The target is a hotdog fold thioesterase from Bacillaceae: METNISTIYDRVRTDFETSPFFNLLGFELRSITEDEVILELPIERKLLNTHGSLHGGVYATMIDNIISLKMRSMIGSPVITINLTINYIAPITSGKVIAKAFVYGEGKRTKMGEGVVMDENGKLLAKGSGTFKVIKSKEQ

The starting design is a 64-residue minibinder: HHHHESESEEEYRRSRDQFERMSRMFREQNRDMKRRKREGNYNPEEGREYFRRQLREFEEESQR

Structure prediction before any mutation:
């Protein structure tokens, strides 16, 4: 199996799309390309907090996933979350949310990124930042 | 023609424009970062600060 940009995107997509937790929440990977990664989530009743708005934990998971997706698409290696800080900006009760991320940082072993969650009209609902450790994929 | 667009329609149009601007900002930041890395003049701290400044503007627009 050859390692190239296309193979990296396919591997990352497969890893996330076969993840039980990813599927439990209903995440949909809309796009994974050189220029962008887009993660979407249709809002279903099971995702709502006790007040009928999208649960804070769902925002956090979405931001963690989008930063990880973007980071893995760029470097081809798995990452593990070290920390994540989330700011909740506005509630949403129905429809769909969309996430995008920007990854920066020069460390070989530690990368940093930021992500946002928006509604379909671009209204900012949450933002977060995190630090991730690069885990080497090992086979000889 | 000055009553063409209701307050709700104007808000929707403004929000759609915001989504397109934010999406463009992410793509441009990613491309700029890659270019600067290739040229050997990328500073992650400067990149982070610029990104956060841009995001703060979007955040403030969302709260109006």

The site lies mostly on the target's strands, where F102, Y104, V116 and M118 offer aromatic and nonpolar surface beside the charged E114 and K127. Target loops around G105 and N121 flank it, and the binder covers it with two helices joined by a loop.

All structures and outcomes here are predictions, with no binding measurements behind them. Each step makes replacements in the reference, the best binder so far.

## Step 1

Problem: Is it true that S15A, Q29A and G47M together would leave binding unaffected?

Solution: No, predicted binding rises, and this variant becomes the reference. On helix 2, glycine 47 hardly reaches target F102, whereas methionine rests against it. The helix 1 alanines keep their positions' contacts with target N121 and F102. Better coverage of F102 may help, as may alanine's preference for helices, but the contributions cannot be separated.

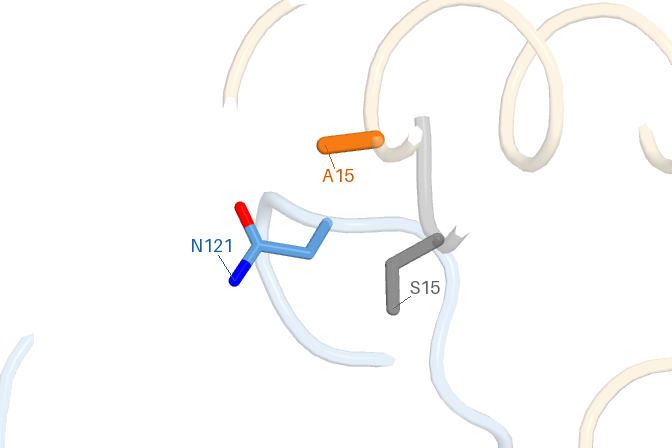
S15A beside target N121, with the old side chain gray, the new one orange and the target blue. Throughout, dashed lines are the polar contacts of just the one model drawn; the description keeps to bonds found in a majority of the models.

## Step 2

Problem: Which is predicted to bind more tightly, the F26M variant or the reference?

Solution: The reference is, so F26 stays. This helix 1 ring lies against target K100, A101, F102 and V116. Methionine loses F102 while keeping the others, suggesting that the aromatic pairing matters.

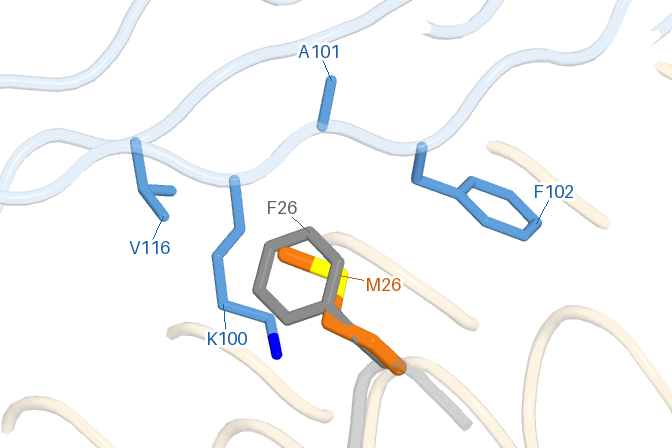
F26M with target K100, A101, F102 and V116.

## Step 3

Problem: Should I expect M33Y, R52E and E59R to boost binding?

Solution: No, expect a steep decline; the reference stands. Binder M33 touches target F102 and Y104, while R52 and E59 form salt bridges to target E114 and K127. The variant has no reliable placement. Both charge reversals could cause repulsion, though the bulkier tyrosine may also contribute.

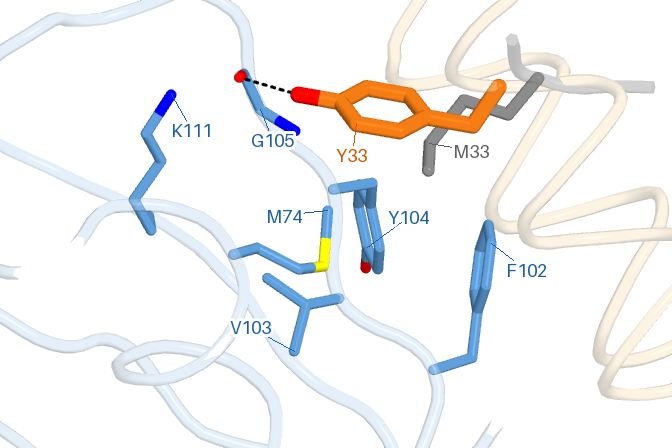
M33Y amid target M74, F102, Y104 and K111.

## Step 4

Problem: Is it correct that F51A outperforms the reference in predicted binding?

Solution: Incorrect; it underperforms greatly and is dropped. F51, on helix 2, sits against target F102 and E114. Removing its ring probably leaves a hollow in the interface, and no dependable complex emerges.

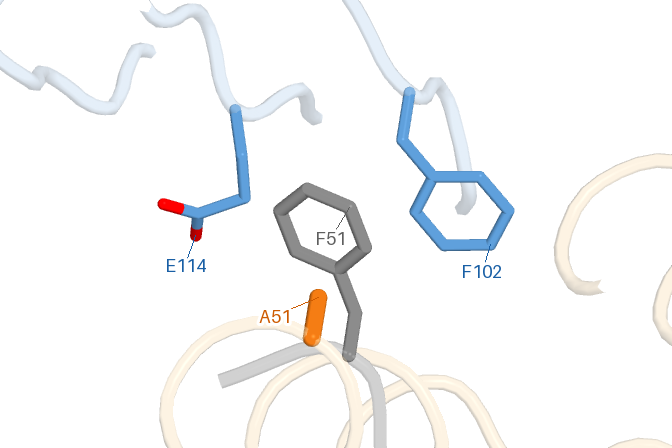
F51A with target F102 and E114.

## Step 5

Problem: How does N30F alter the interaction with the target?

Solution: The predicted interaction is greatly diminished, so N30 remains. This helix 1 asparagine touches target F102, whereas phenylalanine meets target K70 and M74 instead. Binder Q18 loses its hydrogen bond to the target G122 backbone, and binder K37 its salt bridge to target E106. The larger side chain may shift the binder.

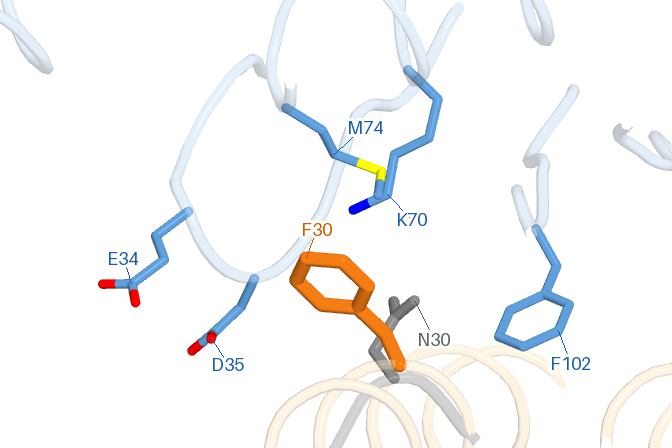
N30F near target K70, M74 and F102.

## Step 6

Problem: Would R52H leave predicted binding unaffected?

Solution: Yes, essentially unaffected, and the reference keeps R52. Arginine reaches from helix 2 to form a salt bridge with target E114, which the shorter, mostly neutral histidine only grazes. New contacts elsewhere, including binder M22 with target L124, may compensate.

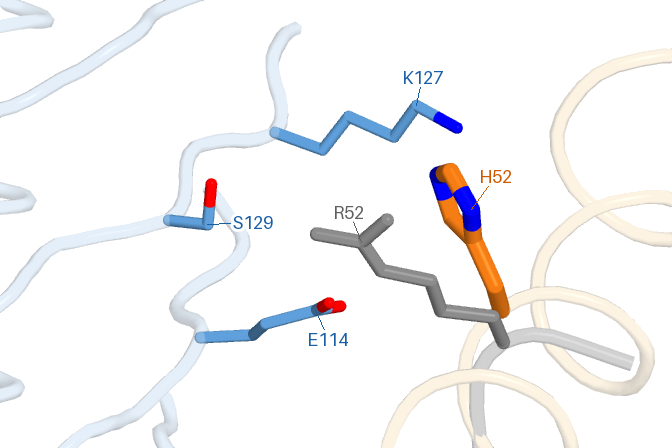
R52H with target E114, K127 and S129.

## Step 7

Problem: Compare F19L with the reference: which has the tighter predicted binding?

Solution: The F19L variant, which becomes the reference. On helix 1, phenylalanine touches target I98 and M118. Leucine keeps M118 and settles against the target loop at E120, N121 and G122. Its smaller, branched shape may suit this loop, although the binder's Q18 hydrogen bond and K37 salt bridge disappear.

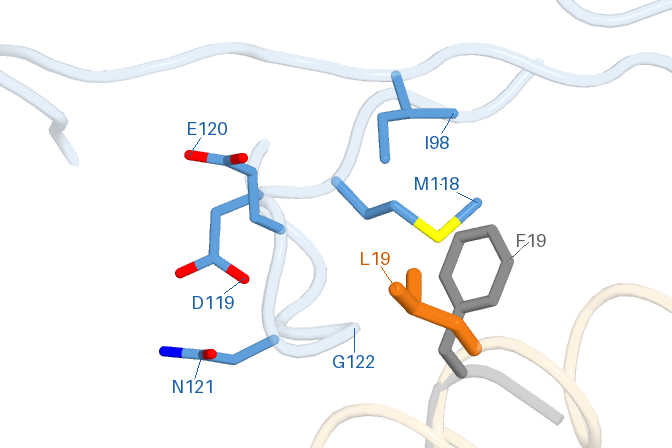
F19L with target I98 and M118 through G122.

## Step 8

Problem: Should I expect Y42K to boost binding?

Solution: No, expect a large decline, so Y42 stays. From the binder's loop, tyrosine hydrogen-bonds to the backbone of target G105. With lysine, the binder's position becomes uncertain, perhaps because a flexible, charged chain cannot stand in for the rigid ring.

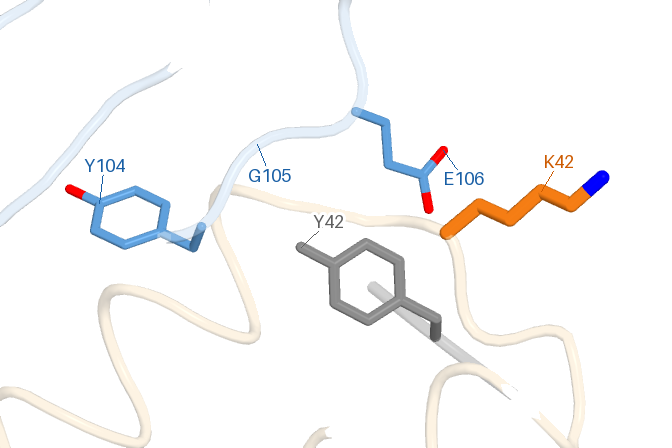
Y42K overlaid on the reference pose, with target Y104, G105 and E106.

## Step 9

Problem: Is it correct that combining A15E, F51S and F58M improves on the reference?

Solution: Incorrect; predicted binding is far worse, and none is kept. In the reference, binder A15 touches target N121, F51 meets target F102 and E114, and F58 skims target G122. The variant cannot be placed reliably. Given step 4, losing the F51 ring is a plausible cause, though it is not isolated here.

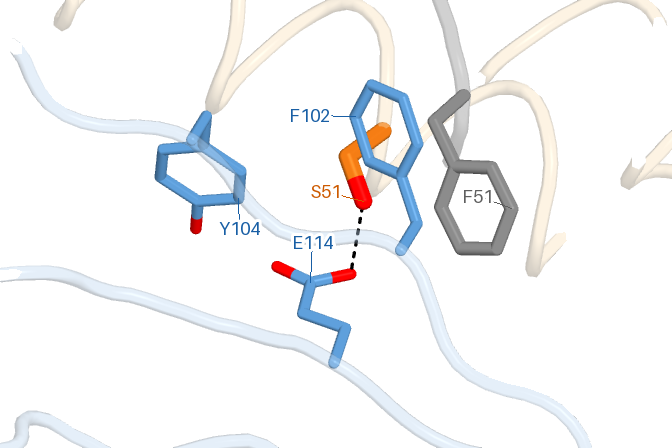
F51S with target F102, Y104 and E114.

## Step 10

Problem: How do Q18Y, L19N and L55P alter the interaction?

Solution: The modelled interaction is sharply diminished, and the reference holds. Binder Q18 and L19 lie against the target's G122 loop, and L55 against target V116; the variant's contacts are uncertain. Proline may disrupt helix 2, while asparagine removes nonpolar surface and tyrosine adds bulk. Any of these could contribute.

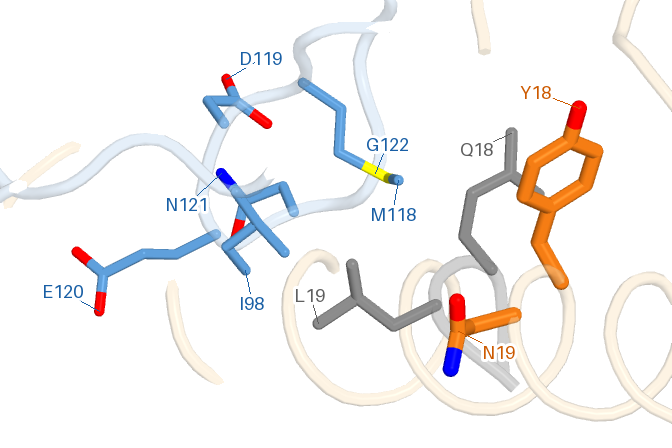
L19N and Q18Y overlaid on the reference pose, with target I98 and M118 through G122.

## Step 11

Problem: Is it true that F26P would leave binding unaffected?

Solution: No, predicted binding drops heavily, and F26 is retained. Proline removes the ring covering target K100, A101, F102 and V116, and lacks the backbone hydrogen-bond donor that a helix needs. Either could explain why no convincing complex forms.

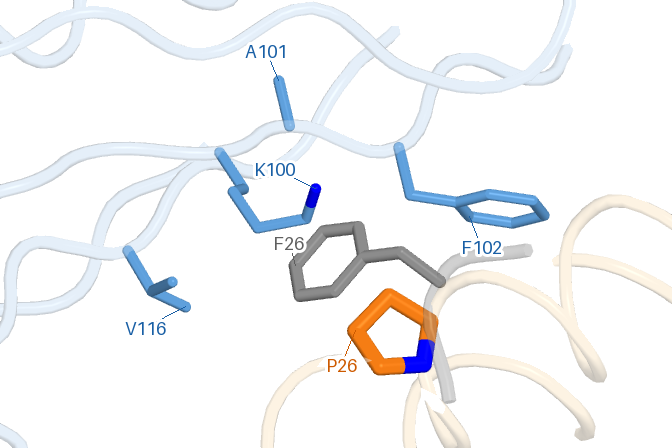
F26P overlaid on the reference pose, with target K100, A101, F102 and V116.

## Step 12

Problem: Which is expected to bind more tightly, the Y42R variant or the reference?

Solution: The reference, by a wide margin, so it stays. Tyrosine bonds to the target G105 backbone, whereas arginine leaves the binder without a trustworthy placement. Like lysine, arginine can donate hydrogen bonds, so that ability alone seems insufficient here.

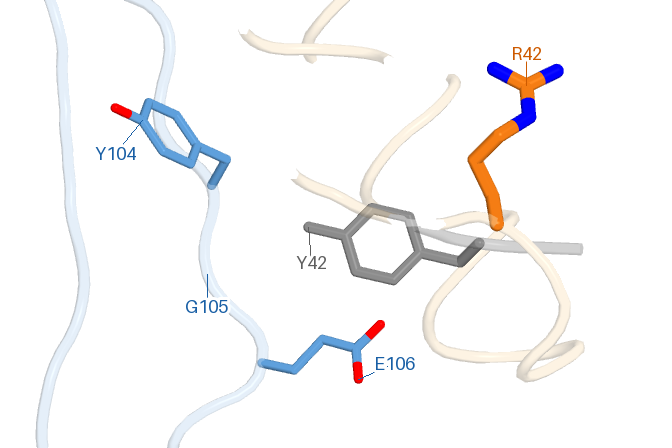
Y42R with target Y104, G105 and E106.

## Step 13

Problem: Should I expect a boost from M33T, Y42K and P44Y?

Solution: No, expect a severe decline; all are discarded. In the reference, binder M33 covers target F102 and Y104, Y42 bonds to target G105, and P44 touches target G105 and E106. The variant's arrangement is unresolved. Y42K is already very damaging alone, so this says little about its companions.

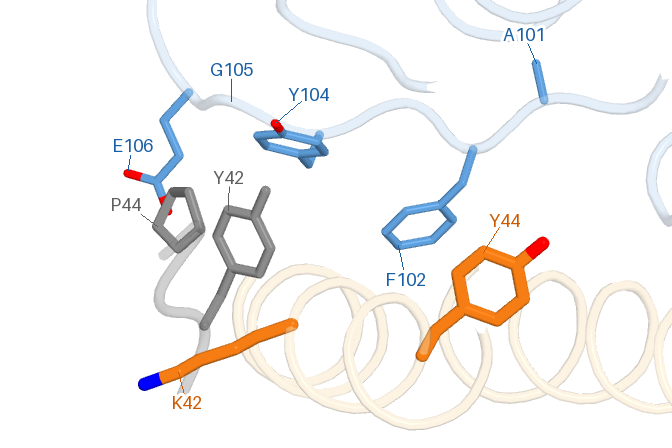
P44Y and Y42K overlaid on the reference pose, with target F102, Y104, G105 and E106.

## Step 14

Problem: Is it correct that F51H beats the reference in computed binding?

Solution: Incorrect; it falls far short, and F51 stays. Histidine keeps a ring at the position facing target F102 and E114, yet yields no reliable complex. Together with the alanine and serine variants, this suggests a need for nonpolar bulk.

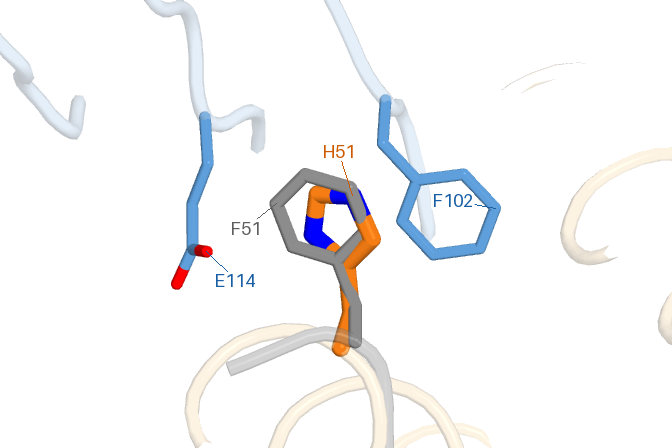
F51H with target F102 and E114.

## Step 15

Problem: How does R52H alter the interaction now that the reference carries L19?

Solution: The predicted interaction is diminished, so R52 remains. Histidine touches target E114 but trades the salt bridge for a hydrogen bond. Binder L19 also loses target M118, and binder E59 its salt bridge to target K127. Since R52H is neutral in step 6, its cost seems to depend on the surrounding design.

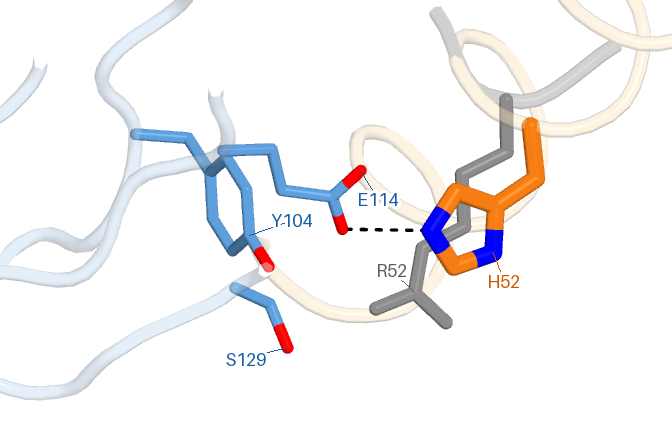
R52H with target Y104, E114 and S129.

## Step 16

Problem: Would S23F, F26P and N30D together leave binding unaffected?

Solution: No, predicted binding plunges, and the reference is unchanged. Along helix 1, S23 only brushes target E36 and K100, while F26 and N30 both meet target F102. No dependable placement survives. F26P could suffice to explain this, as step 11 suggests, leaving the other effects unknown.

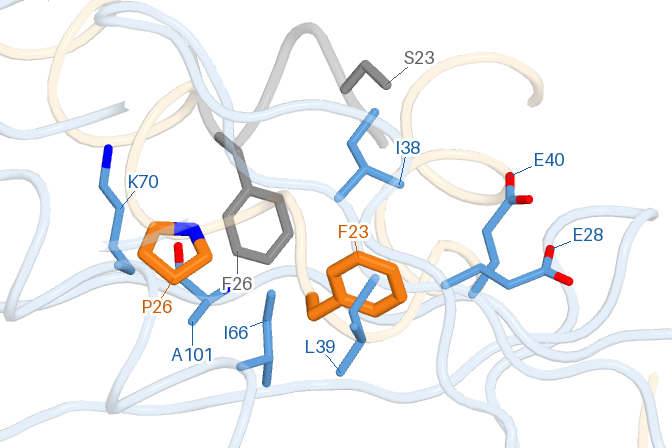
F26P and S23F overlaid on the reference pose, with target I38, L39, K70 and A101.

## Step 17

Problem: Compare L19E with the reference: which is predicted to bind more tightly?

Solution: The reference, by far, so L19 stays. Glutamate gives up leucine's contacts with target M118 and the adjoining loop, forming a salt bridge with target R30 instead. Binder Q18 also leaves target G122. The new charge pair apparently cannot repay the lost packing.

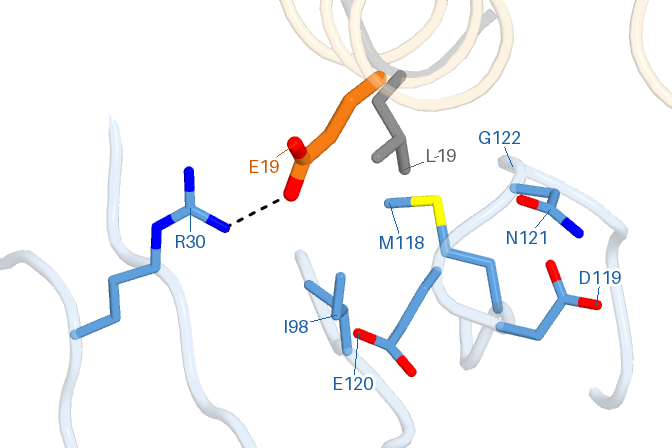
L19E with target R30, I98 and M118 through G122.

## Step 18

Problem: Should I expect M47V to boost binding?

Solution: Yes, a boost is predicted, and V47 is kept. Methionine touches target F102, while valine meets both F102 and Y104. Nearby, binder Y42 gains packing against target G105, and binder P44 moves from target G105 to Y104. The compact side chain may let this end sit more snugly, despite some lost contacts elsewhere.

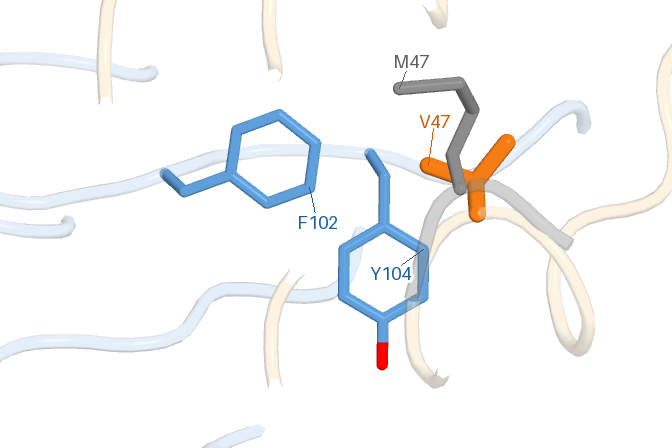
M47V with target F102 and Y104.

## What the target wants

The best design carries S15A, F19L, Q29A and G47V, and is predicted to bind far better than the start: HHHHESESEEEYRRARDQLERMSRMFREANRDMKRRKREGNYNPEEVREYFRRQLREFEEESQR

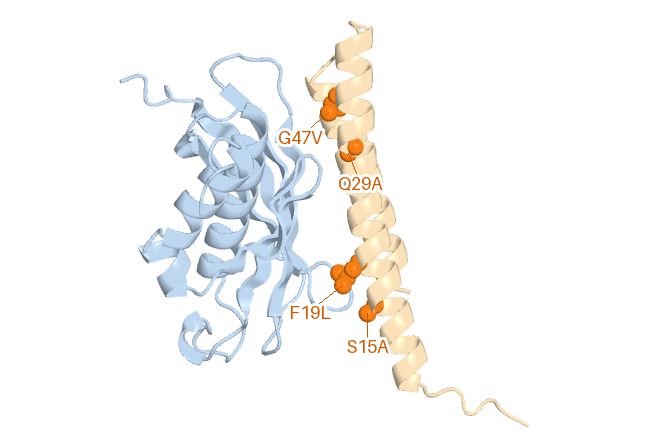
The final complex, with the target pale blue, the binder pale orange and side chains differing from the start as orange spheres.

The predictions favor a largely nonpolar cluster around target F102 and Y104, with phenylalanine at binder positions 26 and 51 and compact valine at 47. Binder N30 is preferred to a bulky ring. A29 and M33 also join this cluster, though neither is tested alone.

At the edges, they favor leucine at binder position 19, against target M118 and its loop, and tyrosine at 42, bonding to the target G105 backbone. Binder R52 and E59 complement the charges of target E114 and K127, although the value of R52 varies with context and that of E59 is never isolated.

The predictions argue against charge at binder positions 19 and 42, small or polar residues at 51, and methionine or proline at 26. With less certainty, they also discourage proline at 55 and reversed charges at 52 and 59.